Student: How does a small protein grip a surface that mixes greasy patches, exposed backbone and positive charges? The target is a Wadjet anti-phage system JetD domain-containing protein from Pseudonocardia, and the partner is a 66-residue minibinder.

Target: MLNGRLFDCSTEERLSLGLLRSRIVPSPQLPHEVGAGPATLIVENIATYDSLACELPPDGEVGRVVLGRGNDLGSVLTGLAAVPPCELRYFGDLDVEGLRIARRGAASAAVLGLPELCPAARLYALLVEHGHPQPAKARTVADLPALVAWLPESVRGPVGDTFAAGRRLAQEWVGRELLRTVDLAEV

Starting binder: GVIAVFTVRIRARLDGQERVLLVDLAVDEDDGEETARILLIFDNPDSEPSPMSADQLRIVRDELQR

The predicted pose of the binder on its target:
């Protein structure tokens, strides 16, 4: 029942923060200012964060890039809520774990009153077009359409096919060499 | 309103098995008092969410407050 499963168990029951405070590990943001654009782009992995920090144009839609920190994404979003950006974009790995992190992030952004956490559609399209699928850890996905529904419609089919074949696309396939050859005014 | 979301890691014995769980928590602040509520519990991101029993939730709540 619990083995290998994500549980949706939200409840109205409130807990005292007492000892919980000692379990909260602060997740420092790694903000990189790009320009005046209205969007903050959250990037799952440090290598891709570095690539985008280097290659994003200062006059594009992205004004700031931050590191998402995987399972600590909720803490990163909490920090953003202190000075909310106008728009949020997310780019991470195309694997089951990566999309579940994005799904949790979207839910967290909503409860924090942040803008909707949208996929970085241009970056996901580049990943599907240029990435080389690699074997993924064996995963059972009961509802594959629900898992990919957060993604832009144009990539849902190819990503679903990739997952069905037991494969994944690491975001690092969208690296600096590729990013230098494409228009990044929008992500 | 909600002022924070964070994830804690706990170890809990559920259905006779030791599990390492990740728990997403929302912190609400009301009239100077901060409280938390559970958003999601998971031990592996490879399956869809499913309901937990009341006993399972009680065990998790107890571990969060230990």
């Amino acid at each position: 029942m619990l083995n290998g499963r994500l549980f949706d168990c939200s409840t109205e029951e409130r807990l005292s923060l007492g000892l919980l405070r000692s379990r909260i590990v602060p997740s420092p943001q790694l903000p990189h200012e790009v320009g005046a654009g209205p969007a903050t782009l959250i990037v799952e992995n440090i290598a891709t964060y570095d690539s985008l920090a280097c290659e994003l144009p200062p006059d594009g839609e992205v004004g700031r890039v931050v590191l998402g920190r995987g399972n600590d994404l909720g803490s990163v979003l909490t920090g953003l809520a202190a000075v909310p950006p106008c728009e949020l974009r997310y780019f991470g790995d195309l694997d089951v774990e990566g999309l579940r992190i994005a799904r949790r992030g979207a839910a967290s952004a909503a409860v924090l009153g942040l803008p909707e956490l949208c996929p970085a559609a241009r970056l996901y399209a580049l990943l599907v077009e240029h990435g080389h699928p690699q074997p993924a850890k064996a995963r059972t996905v009961a509802d594959l359409p629900a898992l990919v529904a957060w993604l832009p419609e144009s990539v849902r089919g190819p990503v679903g096919d990739t997952f069905a074949a037991g494969r994944r696309l690491a975001q690092e396939w969208v690296g600096r060499e590729l990013l230098r050859t494409v228009d990044l005014a929008e992500v | 309103g909600v002022i924070a979301v964070f994830t804690v890691r706990i170890r809990a014995r559920l259905d006779g098995q030791e599990r390492v769980l990740l728990v997403d928590l929302a912190v609400d602040e009301d009239d100077g008092e901060e409280t938390a509520r559970i958003l999601l519990i998971f031990d592996n991101p490879d399956s869809e969410p499913s309901p937990m029993s009341a006993d399972q939730l009680r065990i998790v709540r107890d571990e969060l407050q230990r």

Tutor: Each kind of surface asks for different chemistry. At the start, the binder's first strand hydrogen-bonds to target backbone, its V5 and L25 meet target leucines, and its acids pair with target arginines. All structures and outcomes here are computed, with no affinity measured. Each design is compared with the incumbent, the best so far.

Student: Would I10→F make the binder better?

Tutor: Probably not; it looks far worse. Binder I10, in the first strand, has no lasting contact with the target, yet with phenylalanine the complex cannot be placed reliably. The ring may disturb the binder's own fold.

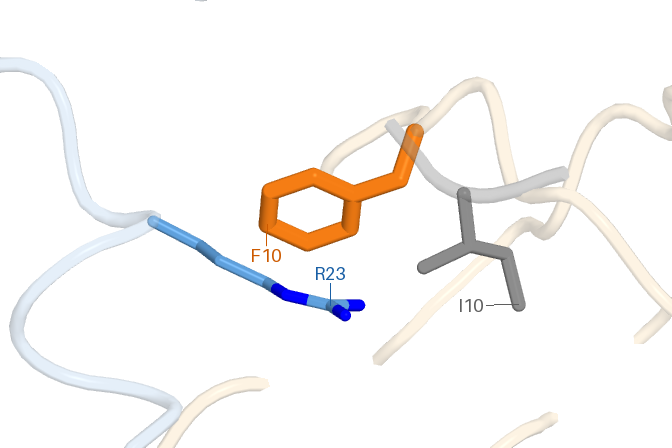
I10→F near target R23, overlaid on the earlier pose, with the old side chain gray, the new one orange and target residues blue. Throughout, dashed lines are the polar contacts of just the one model drawn; the discussion ignores those that don't recur across predictions.

Student: Is the S47→N variant predicted to be the better binder?

Tutor: Yes, predicted better, and it becomes the incumbent. The loop serine hydrogen-bonds to the backbone of target G4, R5, L6 and R100, whereas asparagine finds no regular partner. Binder I41 also lets go of target F7, while binder L64 gains target L15. These contacts don't explain the improvement.

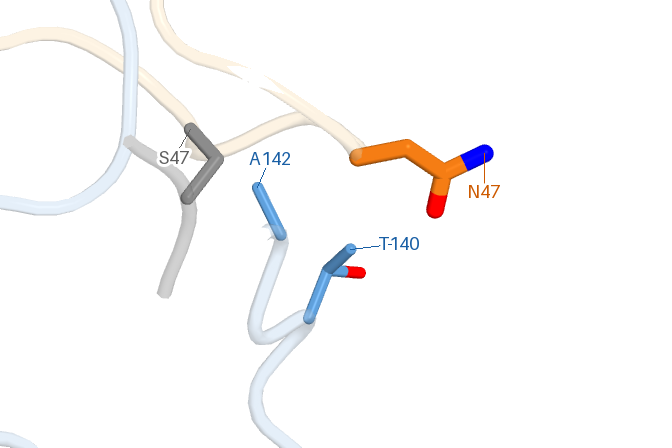
S47→N with target T140 and A142, the earlier binder overlaid on the variant's pose.

Student: Does L40→G hurt binding?

Tutor: No, it is predicted to help greatly, and it is kept. In the third strand, leucine rests against target L6; glycine only grazes target C9 and S10. The binder repositions, and its I38, D46 and N47 gain hydrogen bonds to target T11, R100 and N71, respectively. Removing bulk may allow a better overall fit.

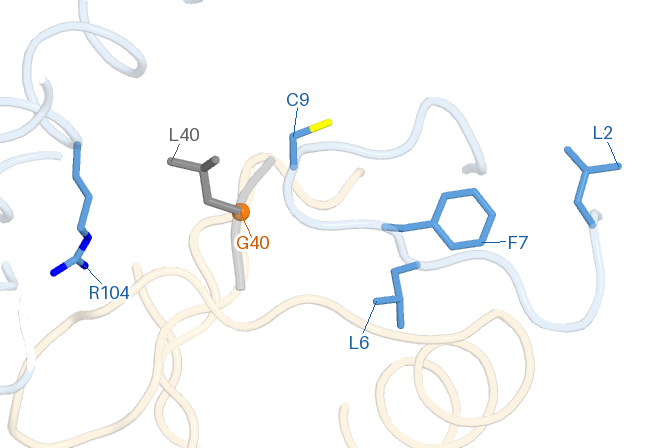
L40→G among target L2, L6, F7, C9 and R104.

Student: Would A4→Q + P45→D + S50→V improve it?

Tutor: Probably, yes, and all three carry forward. In the first strand, glutamine settles against target T78, which alanine only brushes. In the loop, proline's faint contact with target E97 gives way to aspartate salt bridges with target K137 and R139, and V50 just reaches target L2. Binder D46 also gains a salt bridge to target R100. Acids suit this positive patch, but no single mutation can take the credit.

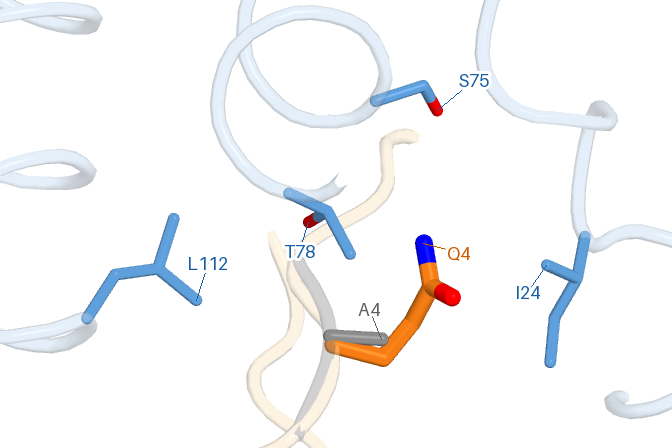
A4→Q with target I24, S75, T78 and L112.

Student: Is R61→H predicted to be better?

Tutor: No, predicted comparable, so the incumbent stays. On the binder's helix, arginine lies against target L15; histidine keeps that contact and adds target E13. Covering the leucine apparently doesn't require arginine.

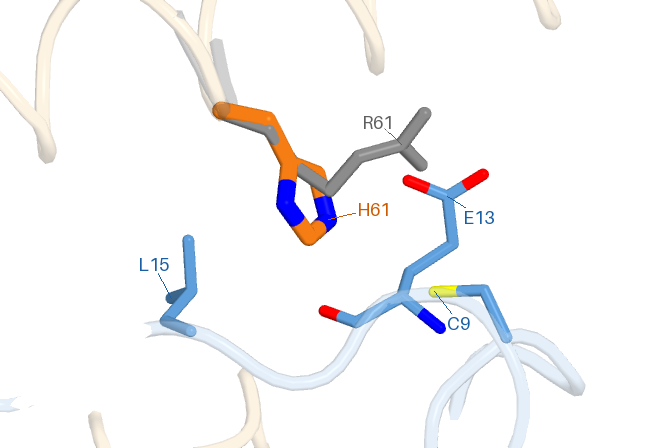
R61→H beside target C9, E13 and L15.

Student: Does V8→L + I41→K + R66→E hurt binding?

Tutor: Yes, the predicted harm is large, and no dependable complex emerges. In the incumbent, binder V8 leans on target R23, while binder I41 and R66 skim target L2 and L19. A charge replacing the strand isoleucine could be costly, but the three effects can't be separated.

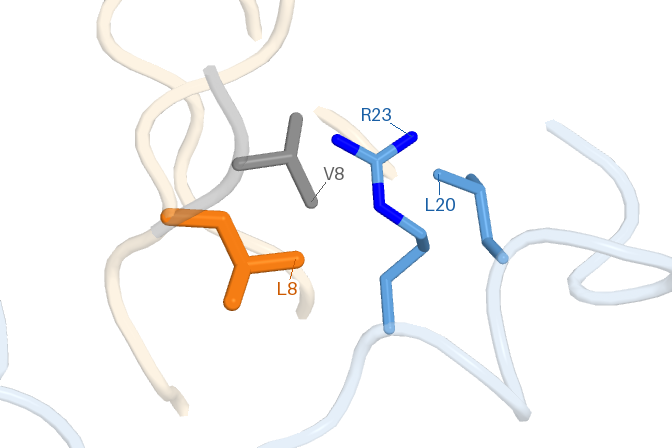
V8→L near target L20 and R23, overlaid on the earlier pose.

Student: Would I3→V + D28→S + D46→L make it better?

Tutor: Probably not; it looks worse. Binder position 3 still grazes target T78 and L112, and position 28 stays unengaged. Leucine at 46 keeps the backbone hydrogen bond to target R100 but cannot form the salt bridge, and binder D45 loses its bridge to target R139. Lost charge pairing is a plausible cause, though not an isolated one.

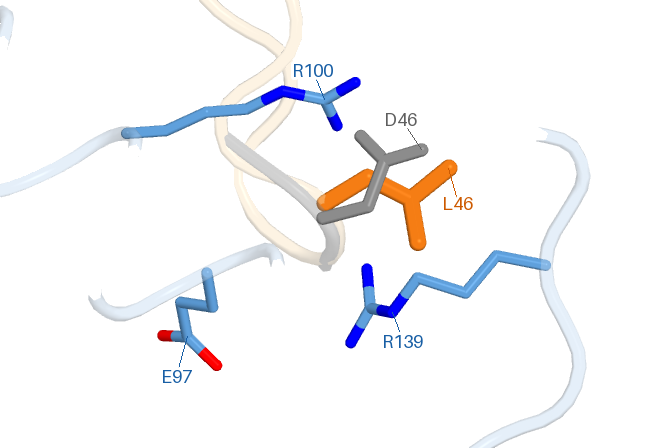
D46→L with target E97, R100 and R139.

Student: Is the reversion N47→S predicted to be better?

Tutor: No, predicted comparable, and asparagine stays. Both side chains sit against target R100, and serine trades a hydrogen bond to target N71 for one to target R104. Asparagine's earlier advantage seems to depend on the surrounding sequence and pose.

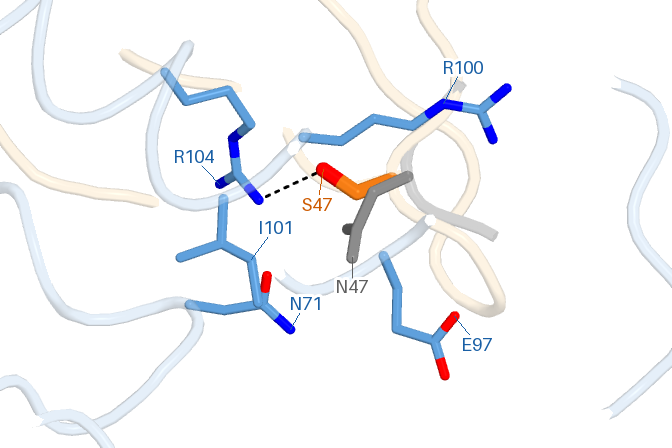
N47→S among target N71, E97, R100, I101 and R104.

Student: Does R37→Q + M52→L + R61→A hurt binding?

Tutor: Yes, it is expected to hurt badly. Binder position 37 swaps a slight touch on target V111 for one on target L6, position 52 remains unengaged, and alanine at 61 no longer reaches target L15. Farther off, binder V2 loses target V111 and L112, and binder V5 loses target S108. That loosened hydrophobic grip may matter, whichever mutation causes it.

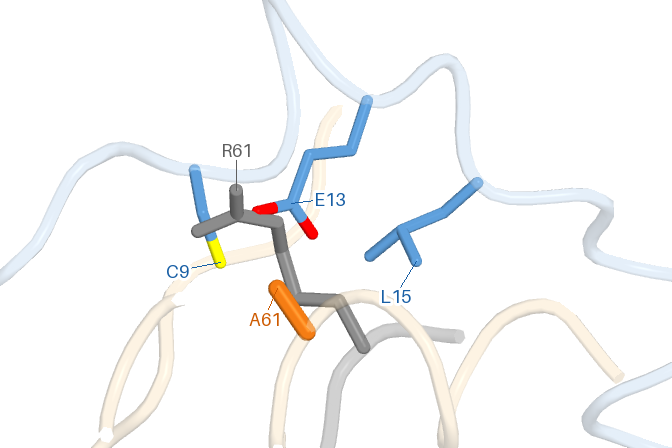
R61→A beside target C9, E13 and L15.

Student: Would V8→S make the binder better?

Tutor: Probably not; it looks unchanged, so valine stays. Serine keeps this first-strand position against target R23 and adds a hydrogen bond to it. Such a bond competes with water, which may be why it brings no net gain.

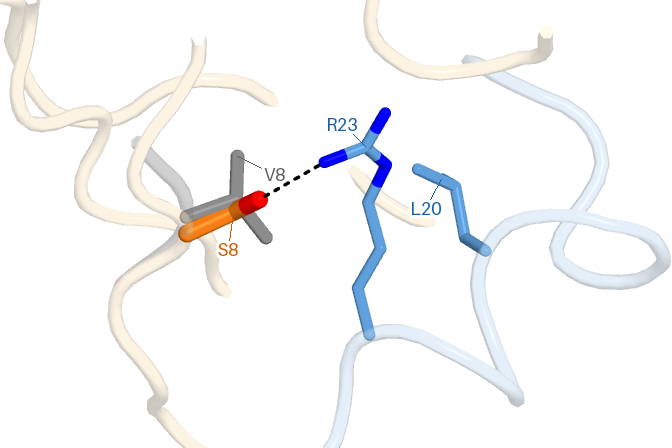
V8→S with target L20 and R23.

Student: Is R9→L predicted to be better?

Tutor: No, predicted far worse, with no trustworthy binding arrangement. Binder R9, in the first strand, only brushes target R23, so its contacts don't account for the drop. The position may need a long polar or charged side chain.

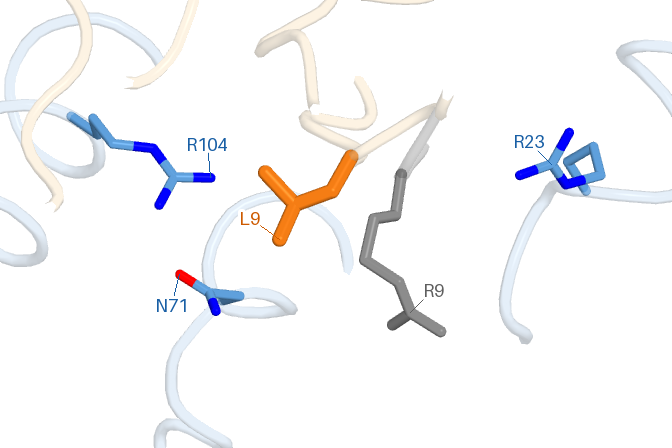
R9→L near target R23, N71 and R104, overlaid on the earlier pose.

Student: Does A36→V + D46→V + R61→Q hurt binding?

Tutor: Yes, it is predicted to hurt. The binder moves, and its V36 meets target L20 more firmly than alanine does. But binder V46 gives up the salt bridge to target R100 and the contact with target R139, while binder Q61 leaves target L15. The losses plausibly outweigh the gain, though the blame can't be divided.

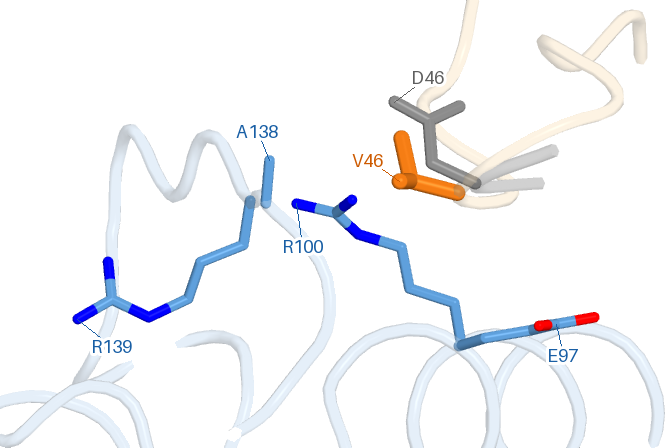
D46→V with target E97, R100, A138 and R139.

Student: Would L25→P improve it?

Tutor: Probably not; it looks far worse, and the binder's placement becomes uncertain. Leucine in the second strand nestles against target L20. Proline shortens that hydrophobic reach and lacks the backbone NH used in strand pairing, so both interface and fold may suffer.

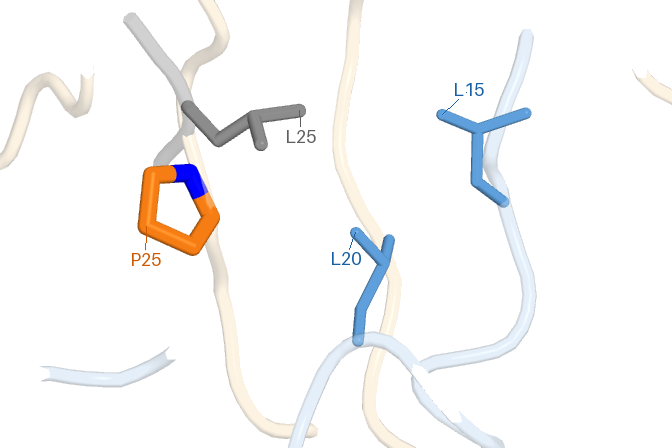
L25→P near target L15 and L20, overlaid on the earlier pose.

Student: Is R9→K predicted to be better?

Tutor: No, predicted comparable, so arginine stays. Its faint contact with target R23 becomes a hydrogen bond from the binder's backbone. Since lysine is tolerated and leucine isn't, a long, positive side chain seems to suit this position.

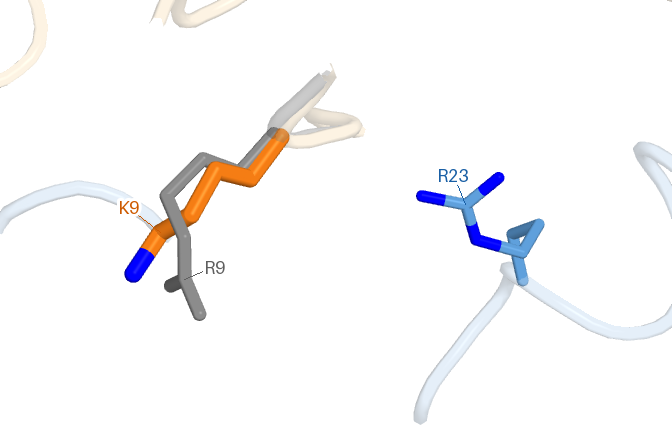
R9→K beside target R23.

Student: Does V8→T hurt binding?

Tutor: No, predicted binding is essentially unchanged, and the incumbent stands. Threonine keeps valine's branched shape and its contact with target R23, adding a hydrogen bond as serine does. Small side chains seem interchangeable here, polar or not.

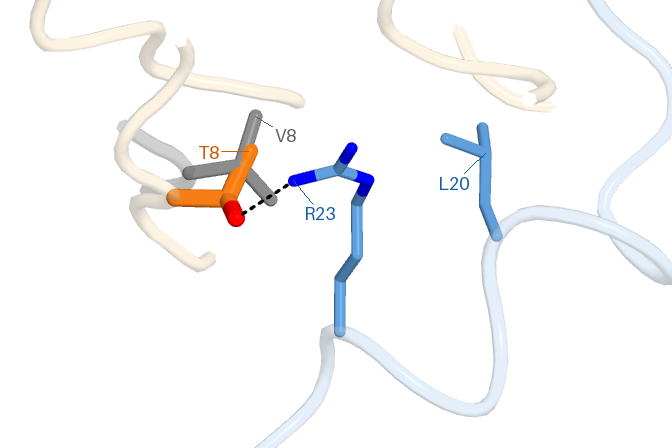
V8→T with target L20 and R23.

Student: Would V2→T + L25→M + I41→K make it better?

Tutor: Probably not; it looks far worse, with no credible docked structure. In the incumbent, binder V2 covers target V111 and L112, binder L25 meets target L20, and binder I41 skims target L2. All three hydrophobic contacts are altered together. I41→K appears in two such collapses, which makes it suspect without proving it responsible.

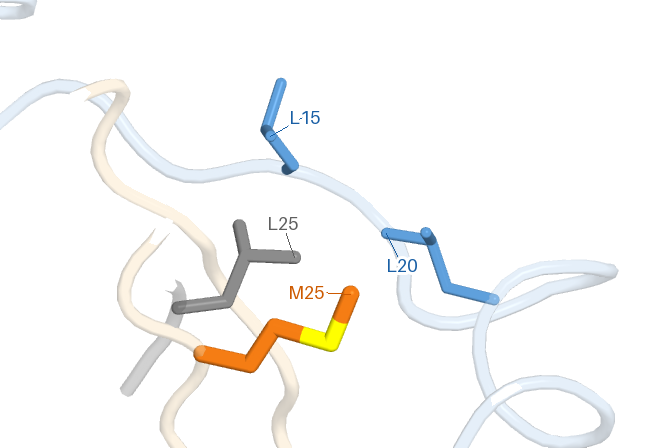
L25→M near target L15 and L20, overlaid on the earlier pose.

Student: Is N47→W predicted to be better?

Tutor: No, predicted worse. Tryptophan spreads over target N71, E97 and I101, but asparagine's hydrogen bond to target N71 goes. So do binder T7's bond to target R104 and binder D45's salt bridges to target K137 and R139. The ring probably crowds a polar network that accommodates asparagine or serine.

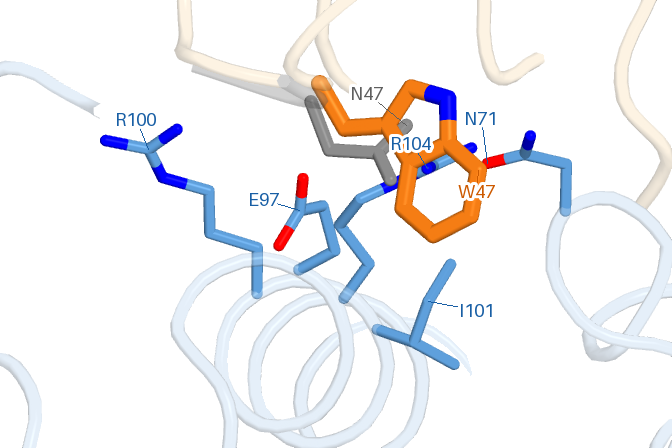
N47→W among target N71, E97, R100, I101 and R104.

Student: Which design comes out best overall?

Tutor: The one carrying A4→Q + L40→G + P45→D + S47→N + S50→V. It is predicted to bind far better than the start, with a confidently modelled interface.

Final binder: GVIQVFTVRIRARLDGQERVLLVDLAVDEDDGEETARILGIFDNDDNEPVPMSADQLRIVRDELQR

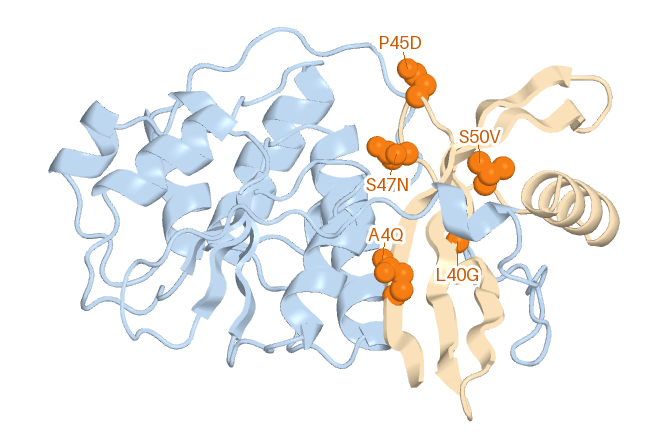
The final complex, with the target pale blue, the binder pale orange and side chains that differ from the start as orange spheres.

Student: So what does this target want from a binder?

Tutor: The predictions favor a first strand held by backbone hydrogen bonds from binder V5 to target S75 and T78, with hydrophobic side chains around it. Binder V2, V5 and L39 cover the patch at target V111 and L112, while binder F6, L25 and L64 gather on target L20. Arginine or histidine at binder 61 covers target L15.

They also favor acids facing the target's positive charges: binder D24 at target R104, binder D45 at target K137 and R139, and binder D46 and E48 at target R100. Binder 40 does better as glycine than as leucine, 47 suits a small polar residue, 8 accepts valine, serine or threonine, and 9 takes arginine or lysine.

They argue against leucine at binder 9, phenylalanine at 10, proline at 25 and tryptophan at 47. Lysine at 41 and hydrophobic replacements at 46 also look risky, though those appear only alongside other mutations.